The target was the group-specific protein from Jeotgalibacillus salarius, or possibly one domain of it.

Target sequence: MVEVKLNQEYIESEFKKELSKRLDQLEGQTLFWDMNELLRQTCMSVNFLKEHFLYEKDFPKYRVGKKWVFPAKEVSEYLLERIKQYPYE

Starting antibody Fv, numbered sequentially along each chain: VH: EVQLVESGGGLVQPGGSLRLSCAASGFTEPIKKVHWVRQAPGQGLEWVAYIDDEFDYTSYADSVKGRFTISADTSKNTAYLQMNSLRAEDTAVYYCARPNPDIPPKLYGGALAYWGQGTLVTVSS VL: DIQMTQSPSSLSASVGDRVTITCRASQSISRYLAWYQQKPGKAPKLLIYSASKLQSGVPSRFSGSRSGTDFTLTISSLQPEDFATYYCQQYNYDTVRLTFGQGTKVEIK

Folding the sequences together gives this model.
Amino acid sequence: MVEVKLNQEYIESEFKKELSKRLDQLEGQTLFWDMNELLRQTCMSVNFLKEHFLYEKDFPKYRVGKKWVFPAKEVSEYLLERIKQYPYE
Amino acid sequence: EVQLVESGGGLVQPGGSLRLSCAASGFTEPIKKVHWVRQAPGQGLEWVAYIDDEFDYTSYADSVKGRFTISADTSKNTAYLQMNSLRAEDTAVYYCARPNPDIPPKLYGGALAYWGQGTLVTVSS
Amino acid sequence: DIQMTQSPSSLSASVGDRVTITCRASQSISRYLAWYQQKPGKAPKLLIYSASKLQSGVPSRFSGSRSGTDFTLTISSLQPEDFATYYCQQYNYDTVRLTFGQGTKVEIK
């Protein structure tokens, strides 16, 4: 498991306690996605994610050790907000 | 001068292992994204594997999946191809290659502007 | 995977000839196609990217074009240094997996 960098906004909103990994919350829901899980959950190609989202300053991602992790709730909210800006045209 | 140099090729028996290296120099950014492409004697080019070490993403040709592992060590500016369970059909010159990051779309691997000289892997009894 | 069908497999030509090599993709790849030149004992050299754009340092006698899923490399006046094997390669936006055509060997007549 990759060491989680401190993210006060996310941790404070969902936080109850923390130790390494048994403090995971709800059943079946991963708190953070790795790159493969991001691809699976979004159904987007890696090239599409790189082109449109991964390098945007406001895209939710955090560096933990040498790896990026993607907070599932924040990513979902981010993508929903971006999609809402398209269809009304 | 930008340069890619492969090494680690040689003669190995079927079922054996080799690790290939691809050392990069002269690029403005560390090696994080690289392809391996191979060419059997007298044959065409075959894509083997890709790594984007920035996002911990790899992809493999079906012919090597489960046997080969691509990795990168940015502190050594070097990518690697670990080849296990080698077969005679893996005999080839192995090239590492990367796109020119200034060619649009610059964020993904595409047209391969930079190639090493290749390293020969021979798998023979 | 996207298959690239290249033709001819080989051709013989003289210095000064106009040479045309074609490549067909098994599905749409938009303009994401590259052409390479390879001489014996050497690594491939990128000639054309995005179907029709010349790589820096490549002579203007090389050109590329696209019609749907059919792609063409043209050498307008063959030079002695152009006797080589040529490959097309797709890099379609939807995948990082690359595929090459089987190659076209251009030989001196």
């Amino acid at each position: 498991m990759v060491e989680v960098k401190l993210n006060q906004e996310y941790i404070e909103s969902e936080f109850k306690k923390e130790l390494s990994k048994r403090l995971d919350q709800l059943e079946g829901q991963t708190l953070f996605w790795d790159m493969n899980e991001l691809l699976r959950q979004t159904c987007m190609s890696v090239n599409f994610l790189k082109e449109h989202f991964l390098y945007e300053k406001d895209f939710p991602k955090y560096r933990v050790g040498k790896k990026w992790v993607f907070p599932a709730k924040e990513v979902s909210e981010y993508l929903l907000e971006r999609i809402k800006q398209y269809p009304y045209e | 001068e930008v340069q890619l140099v492969e090494s680690g090729g040689g003669l190995v028996q079927p079922g054996g292992s080799l690790r290939l290296s691809c050392a990069a120099s002269g690029f403005t950014e560390p090696i994080k994204k690289v392809h391996w492409v191979r060419q059997a004697p007298g044959q065409g080019l075959e894509w083997v594997a890709y790594i984007d070490d920035e996002f911990d993403y790899t992809s493999y040709a079906d012919s090597v999946k489960g046997r080969f592992t691509i990795s990168a060590d940015t502190s050594k500016n070097t990518a690697y191809l670990q080849m296990n369970s080698l077969r005679a059909e893996d005999t080839a010159v192995y090239y590492c290659a990367r796109p020119n990051p200034d060619i649009p779309p610059k964020l993904y691997g595409g047209a391969l502007a930079y190639w090493g000289q290749g390293t020969l892997v021979t798998v023979s009894s | 995977d996207i298959q690239m069908t290249q033709s001819p497999s080989s051709l013989s030509a003289s210095v000064g000839d106009r040479v045309t090599i074609t490549c067909r993709a098994s599905q749409s790849i938009s303009r994401y196609l590259a052409w390479y030149q390879q001489k014996p004992g050497k690594a491939p050299k990128l000639l054309i990217y995005s179907a029709s754009k010349l790589q820096s340092g490549v002579p203007s006698r090389f050109s590329g074009s696209r019609s749907g899923t059919d792609f063409t490399l043209t050498i307008s006046s063959l030079q002695p240094e152009d006797f080589a094997t040529y490959y097309c390669q797709q890099y379609n936006y939807d995948t990082v997996r690359l595929t090459f055509g089987q190659g076209t060997k251009v030989e001196i007549k």

All structures and binding effects described here were computed rather than measured.

## Trial 1: VH 52 and 54

VH Asp52Trp with VH Glu54Phe reduced predicted binding. In CDR-H2, Asp52 had formed a salt bridge with target Lys50, while Glu54 had hydrogen-bonded to and packed against target Trp68. The variant could not be placed reliably on the target. Replacing both acids with bulky aromatics probably sacrificed these polar contacts, although their separate effects were unknown.

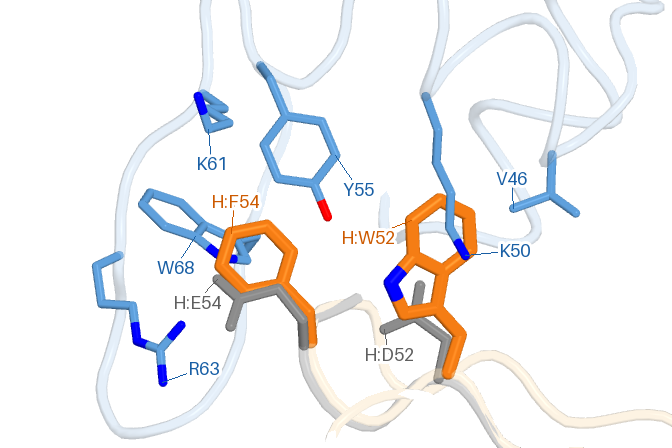
VH Asp52Trp and Glu54Phe are overlaid on the earlier pose near target Lys50, Tyr55 and Trp68, with old side chains gray, new ones orange and target residues blue. Dashes in these pictures mark polar contacts in a single prediction; a bond that most other predictions lack is treated as absent in the text.

## Trial 2: VH 54 and 108

VH Glu54Ile and VH Tyr108Asn were evaluated together, and the variant was predicted to bind more weakly than the starting design. No dependable binding geometry emerged. Isoleucine lacks the carboxylate of Glu54, which had contacted target Trp68, and asparagine lacks the ring of CDR-H3 Tyr108, which had rested against target Asn47. Either loss could have contributed.

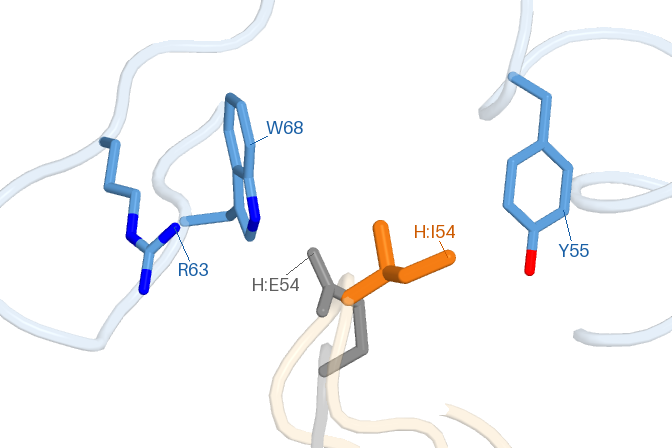
VH Glu54Ile is shown with target Tyr55, Arg63 and Trp68.

## Trial 3: VH 56

Predicted binding fell after VH Asp56Thr. The CDR-H2 aspartate had lain against target Lys67 and formed a salt bridge with it, whereas the variant's position was uncertain. Threonine is similar in size but neutral and branched, so this single substitution suggested that the negative charge helped hold the loop on the target.

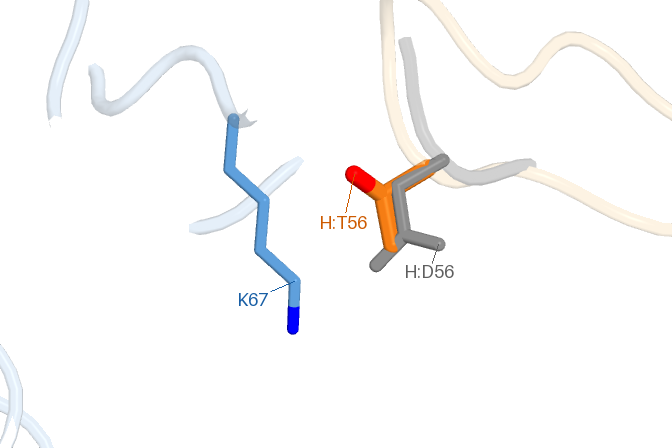
VH Asp56Thr is shown with target Lys67.

## Trial 4: VH 57 and 107

Once VH Tyr57Pro and VH Leu107Lys were introduced, the modelled interaction was weakened. Tyr57 in CDR-H2 had covered target Met35, Leu39 and Val46, while Leu107 in CDR-H3 had made no persistent contact. The variant had no well-defined placement. Proline may have uncovered the hydrophobic patch or distorted the loop, but an effect of the lysine could not be excluded.

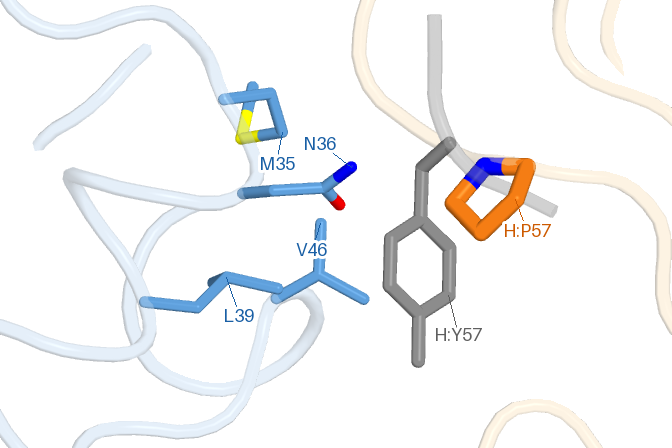
VH Tyr57Pro is shown with target Met35, Leu39 and Val46.

## Trial 5: VH 33 and 55

The variant carrying VH Lys33Arg and VH Phe55Met was predicted to bind less well. Lys33 in CDR-H1 had only grazed target Lys50 and Tyr55, but Phe55 in CDR-H2 had nestled among target Met35, Leu54, Tyr55, Trp68 and Phe70. The new complex could not be modelled with confidence. Flexible methionine may have filled this pocket less well than a ring, and arginine kept a positive charge near target Lys50.

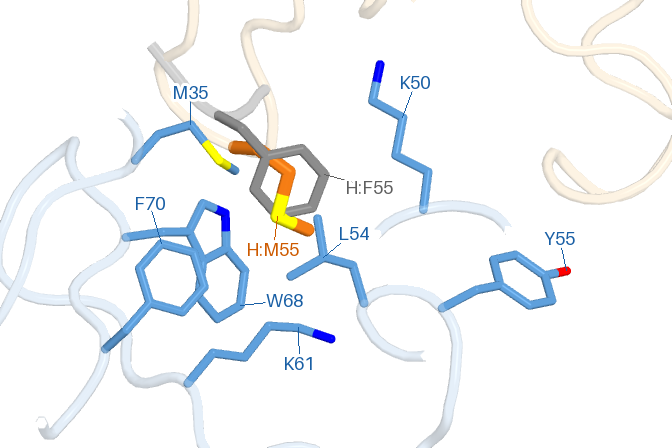
VH Phe55Met is shown with target Met35, Leu54, Tyr55, Trp68 and Phe70.

## Trial 6: VH 55 and 108

The result of VH Phe55Trp with VH Tyr108Arg was a large improvement in predicted binding. Trp55 retained the packing against target Met35, Leu54, Tyr55 and Trp68, no longer engaged Phe70, and reached Lys50 and Lys61. It also hydrogen-bonded to target Tyr55, which a phenylalanine side chain cannot do. Nearby, VH Glu54 gained packing against target Tyr55, and VH Asp56 gained a hydrogen bond to the backbone of target Trp68.

Arg108 gave up the tyrosine's contact with target Asn47 and found no lasting partner. The larger ring at VH 55 was therefore the likelier source of the gain, though the pairing left this unproven. Both substitutions were carried forward.

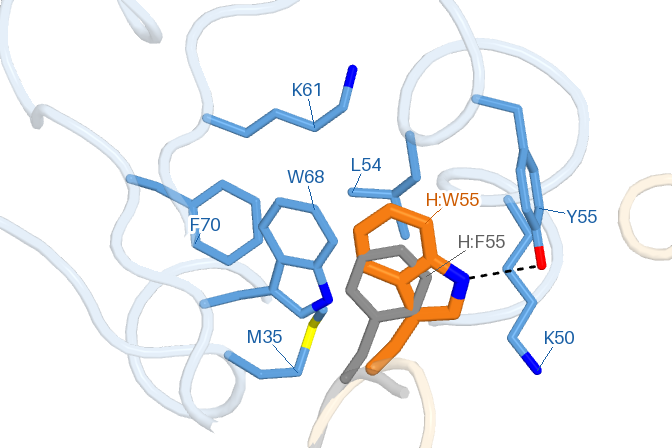
VH Phe55Trp is shown with target Met35, Lys50, Leu54, Tyr55, Lys61, Trp68 and Phe70.

## Trial 7: VH 52 and VL 93

Evaluated together, VH Asp52Glu and VL Tyr93Val gave weaker predicted binding than the best design so far. Glu52 kept the salt bridge with target Lys50 and added packing against it. In CDR-L3, Tyr93 had packed against target Phe48 and bonded through its backbone to Asn47; Val93 instead packed against Asn47 and bonded through its backbone to Ser45. VH Glu54 also lost its packing against target Tyr55. The missing ring or the longer acid may have disturbed the fit.

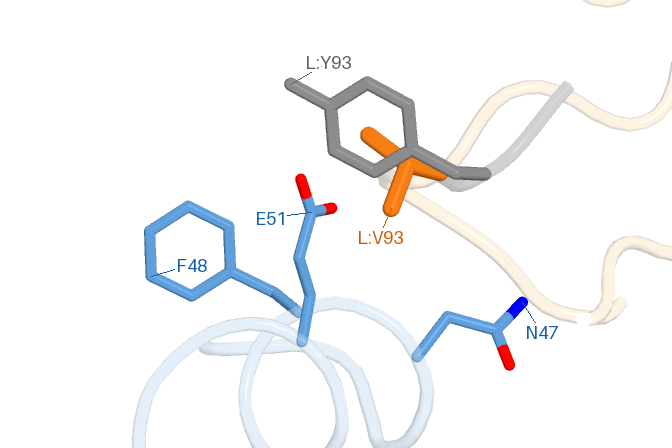
VL Tyr93Val is shown with target Asn47, Phe48 and Glu51.

## Trial 8: VH 53 and 54

Modelled binding was reduced after VH Asp53Asn and VH Glu54Asp. Neither residue at VH 53 engaged the target consistently. Asp54 kept a backbone hydrogen bond to target Trp68 and added one to Arg63, but lost the glutamate's packing and hydrogen bond with Tyr55. The bond from VH Asp56 to the target Trp68 backbone also disappeared. Aspartate, one methylene shorter, may have lacked the necessary reach.

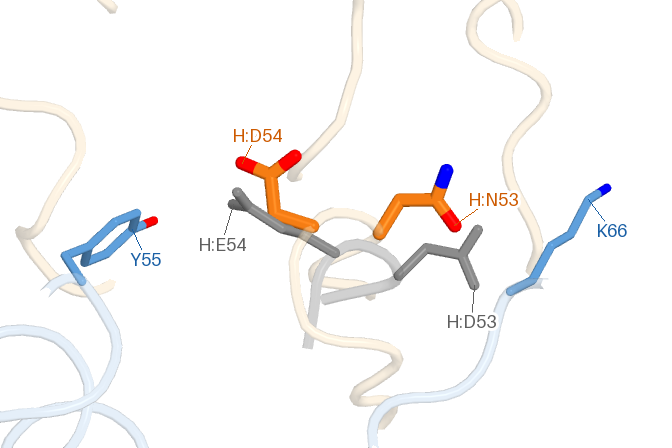
VH Asp53Asn and Glu54Asp are shown with target Tyr55 and Lys66.

## Trial 9: VH 106

Once VH Lys106Ser was made, predicted binding remained about the same as in the best design so far. The CDR-H3 lysine had packed against target Tyr55, and the serine lay against target Glu51 instead. Trading one contact for another suggested that a long, charged side chain was not essential here. Lys106 was retained.

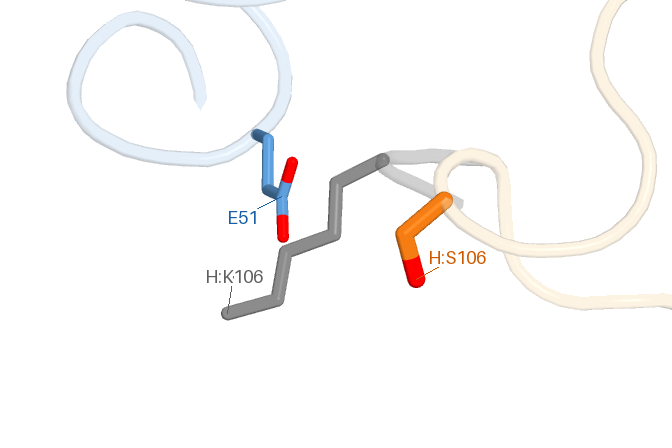
VH Lys106Ser is shown with target Glu51, with the earlier binder overlaid on the new pose.

## Trial 10: VH 50 and 57

The variant with VH Tyr50Val and VH Tyr57Ser was predicted to bind far less well. In CDR-H2, Tyr50 had hydrogen-bonded to target Lys50 and Tyr57 had packed against target Leu39 and Val46; neither smaller replacement maintained contact. The binder shifted, costing VH Asp56 its contacts with target Lys67 and Trp68, and VL Tyr93 its backbone bond to Asn47. New contacts from VL Tyr32 to target Asn47 and Glu51, and from VL Tyr91 to Asn47, did not compensate. One or both replaced tyrosines probably helped orient the binder.

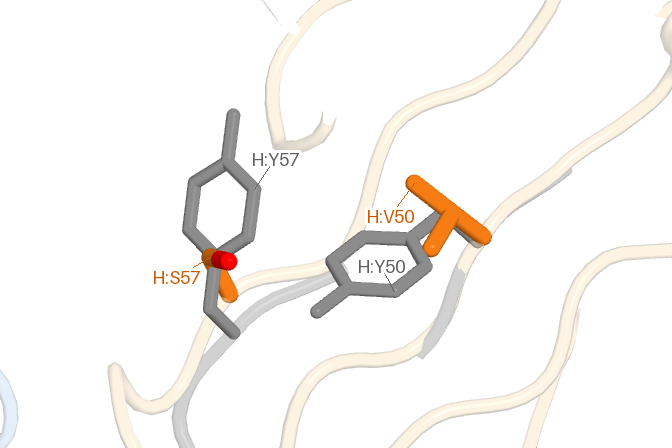
VH Tyr50Val and Tyr57Ser are shown with the earlier binder overlaid on the new pose and no target residue near enough to draw.

## Trial 11: VH 55 and 105

The result of VH Trp55Met with VH Pro105Phe was a large decline in predicted binding. No reliable arrangement of the complex was obtained. Methionine offered neither the broad surface of Trp55 nor its hydrogen-bond donor for target Tyr55. Pro105 had also packed against that tyrosine, and replacing it may have reshaped CDR-H3, so the loss could not be assigned to either substitution.

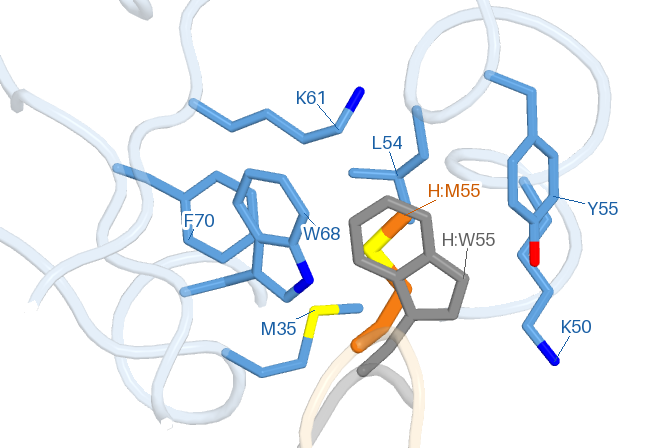
VH Trp55Met is shown with target Met35, Lys50, Leu54, Tyr55, Lys61 and Trp68.

## Trial 12: VH 55

VH Trp55Val was evaluated alone, and its predicted binding was far weaker than that of the best design so far. Valine still touched target Met35 and Leu54 but lost Lys50, Tyr55, Lys61 and Trp68. VH Glu54 lost its hydrogen bond to target Tyr55, and VH Asp56 its packing against Lys67. A new salt bridge from VH Arg108 to target Glu51 and packing of VL Asp94 against target Ser45 did not offset this. Hydrophobicity alone appeared insufficient, consistent with a pocket suited to a large aromatic ring.

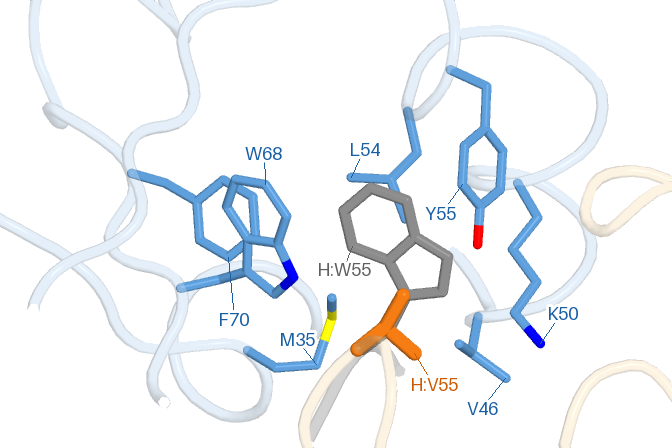
VH Trp55Val is shown with target Met35, Lys50, Leu54, Tyr55 and Trp68.

## Trial 13: VH 33

Predicted binding improved after VH Lys33Glu. Lys33 had hydrogen-bonded to target Tyr55 but had placed its positive charge close to target Lys50. Glu33 gave up the hydrogen bond and formed a salt bridge with Lys50. Turning a likely repulsion into an attraction plausibly explained the gain, and the substitution was carried forward.

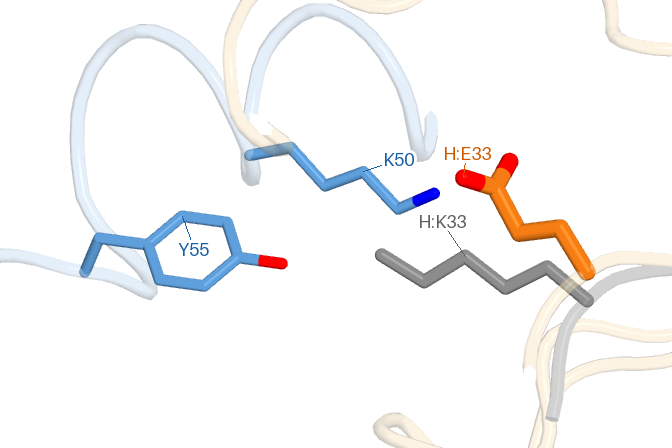
VH Lys33Glu is shown with target Lys50 and Tyr55.

## Trial 14: VH 52 and VL 95

Once VH Asp52Asn and VL Thr95Arg were introduced, the modelled interaction was greatly weakened. Neutral Asn52 lost the salt bridge and only brushed target Lys50. In CDR-L3, Thr95 had made a backbone hydrogen bond to target Asn47, whereas Arg95 lay near the like-charged target Arg40. VH Trp55 lost its packing against target Lys50, and VL Tyr93 its packing and backbone bond with Asn47.

New bonds from VH Lys106, VH Arg108 and VL Tyr32 to target Glu56, Lys50 and Glu51, respectively, did not make up the difference. Both charge changes looked unfavorable, but neither was tested alone.

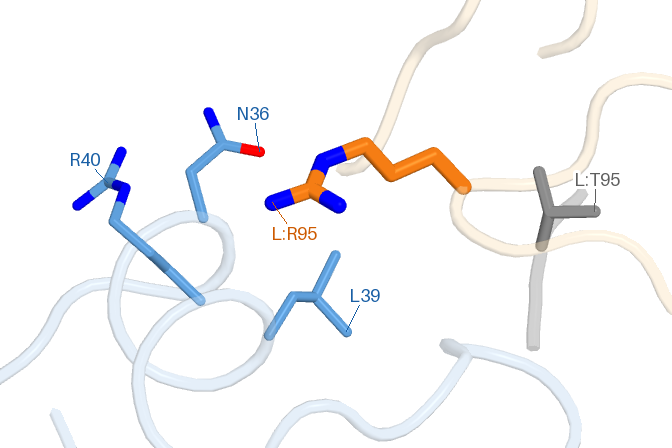
VL Thr95Arg is shown with target Asn36, Leu39 and Arg40, with the earlier binder overlaid on the new pose.

## Trial 15: VL 92 and 96

The variant with VL Asn92Asp and VL Val96Thr was predicted to bind better than the best design so far. In CDR-L3, Asn92 had made marginal contact with target Asn47, and Asp92 made no consistent contact. Thr96, like the valine before it, only skimmed target Val46 and Asn47. These contacts did not explain the gain. Both substitutions were kept.

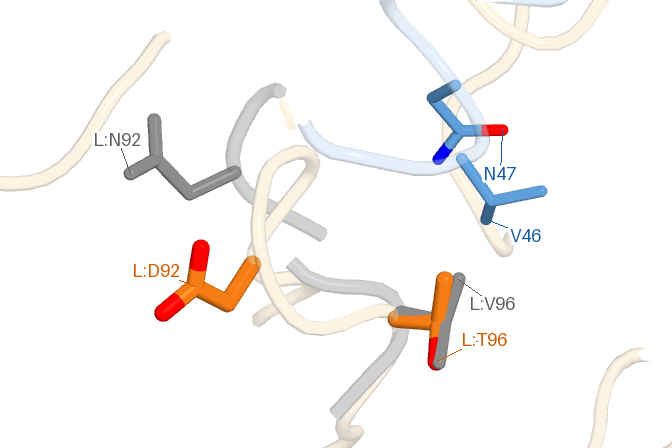
VL Asn92Asp and Val96Thr are shown with target Val46 and Asn47.

## Overall best design

The best design combined VH Lys33Glu, Phe55Trp and Tyr108Arg with VL Asn92Asp and Val96Thr. It was predicted to bind far better than the starting design, and its interface was modelled with confidence.

Final sequence: VH: EVQLVESGGGLVQPGGSLRLSCAASGFTEPIKEVHWVRQAPGQGLEWVAYIDDEWDYTSYADSVKGRFTISADTSKNTAYLQMNSLRAEDTAVYYCARPNPDIPPKLRGGALAYWGQGTLVTVSS VL: DIQMTQSPSSLSASVGDRVTITCRASQSISRYLAWYQQKPGKAPKLLIYSASKLQSGVPSRFSGSRSGTDFTLTISSLQPEDFATYYCQQYDYDTTRLTFGQGTKVEIK

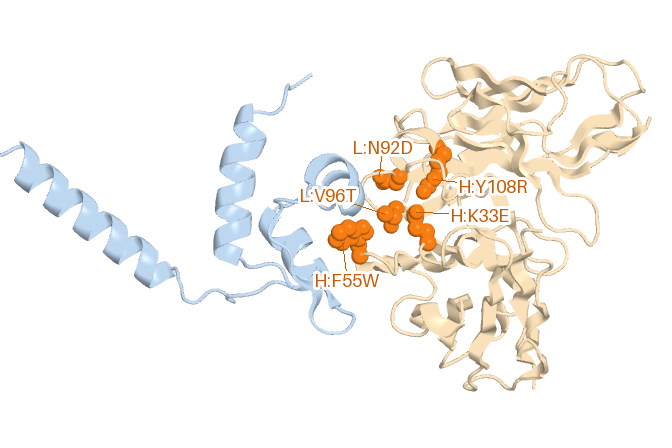
The final complex is shown with the target pale blue, the binder pale orange and side chains that differ from the start as orange spheres.

## What the predictions favored

CDR-H2 carried much of the interface. The predictions favored tryptophan at VH 55, filling the pocket formed by target Met35, Lys50, Leu54, Tyr55, Lys61 and Trp68 and hydrogen-bonding to Tyr55. They also favored acids at VH 33 and 52, both paired with target Lys50, and aspartate at VH 56, which ultimately bonded to the target Trp68 backbone.

Evidence from paired substitutions supported glutamate at VH 54 to reach target Tyr55, tyrosine at VH 57 to cover target Leu39 and Val46, and tyrosine at VL 93, which finally engaged target Asn47 and Glu51. VH Lys106 formed a salt bridge with target Glu51 in the final model, although serine had been tolerated earlier.

The predictions argued against a small side chain at VH 55, a neutral one at VH 56 and a positive charge facing target Lys50. Less directly, they disfavored neutralizing VH 52, shrinking the tyrosines at VH 50 and 57, and placing arginine at VL 95 near target Arg40.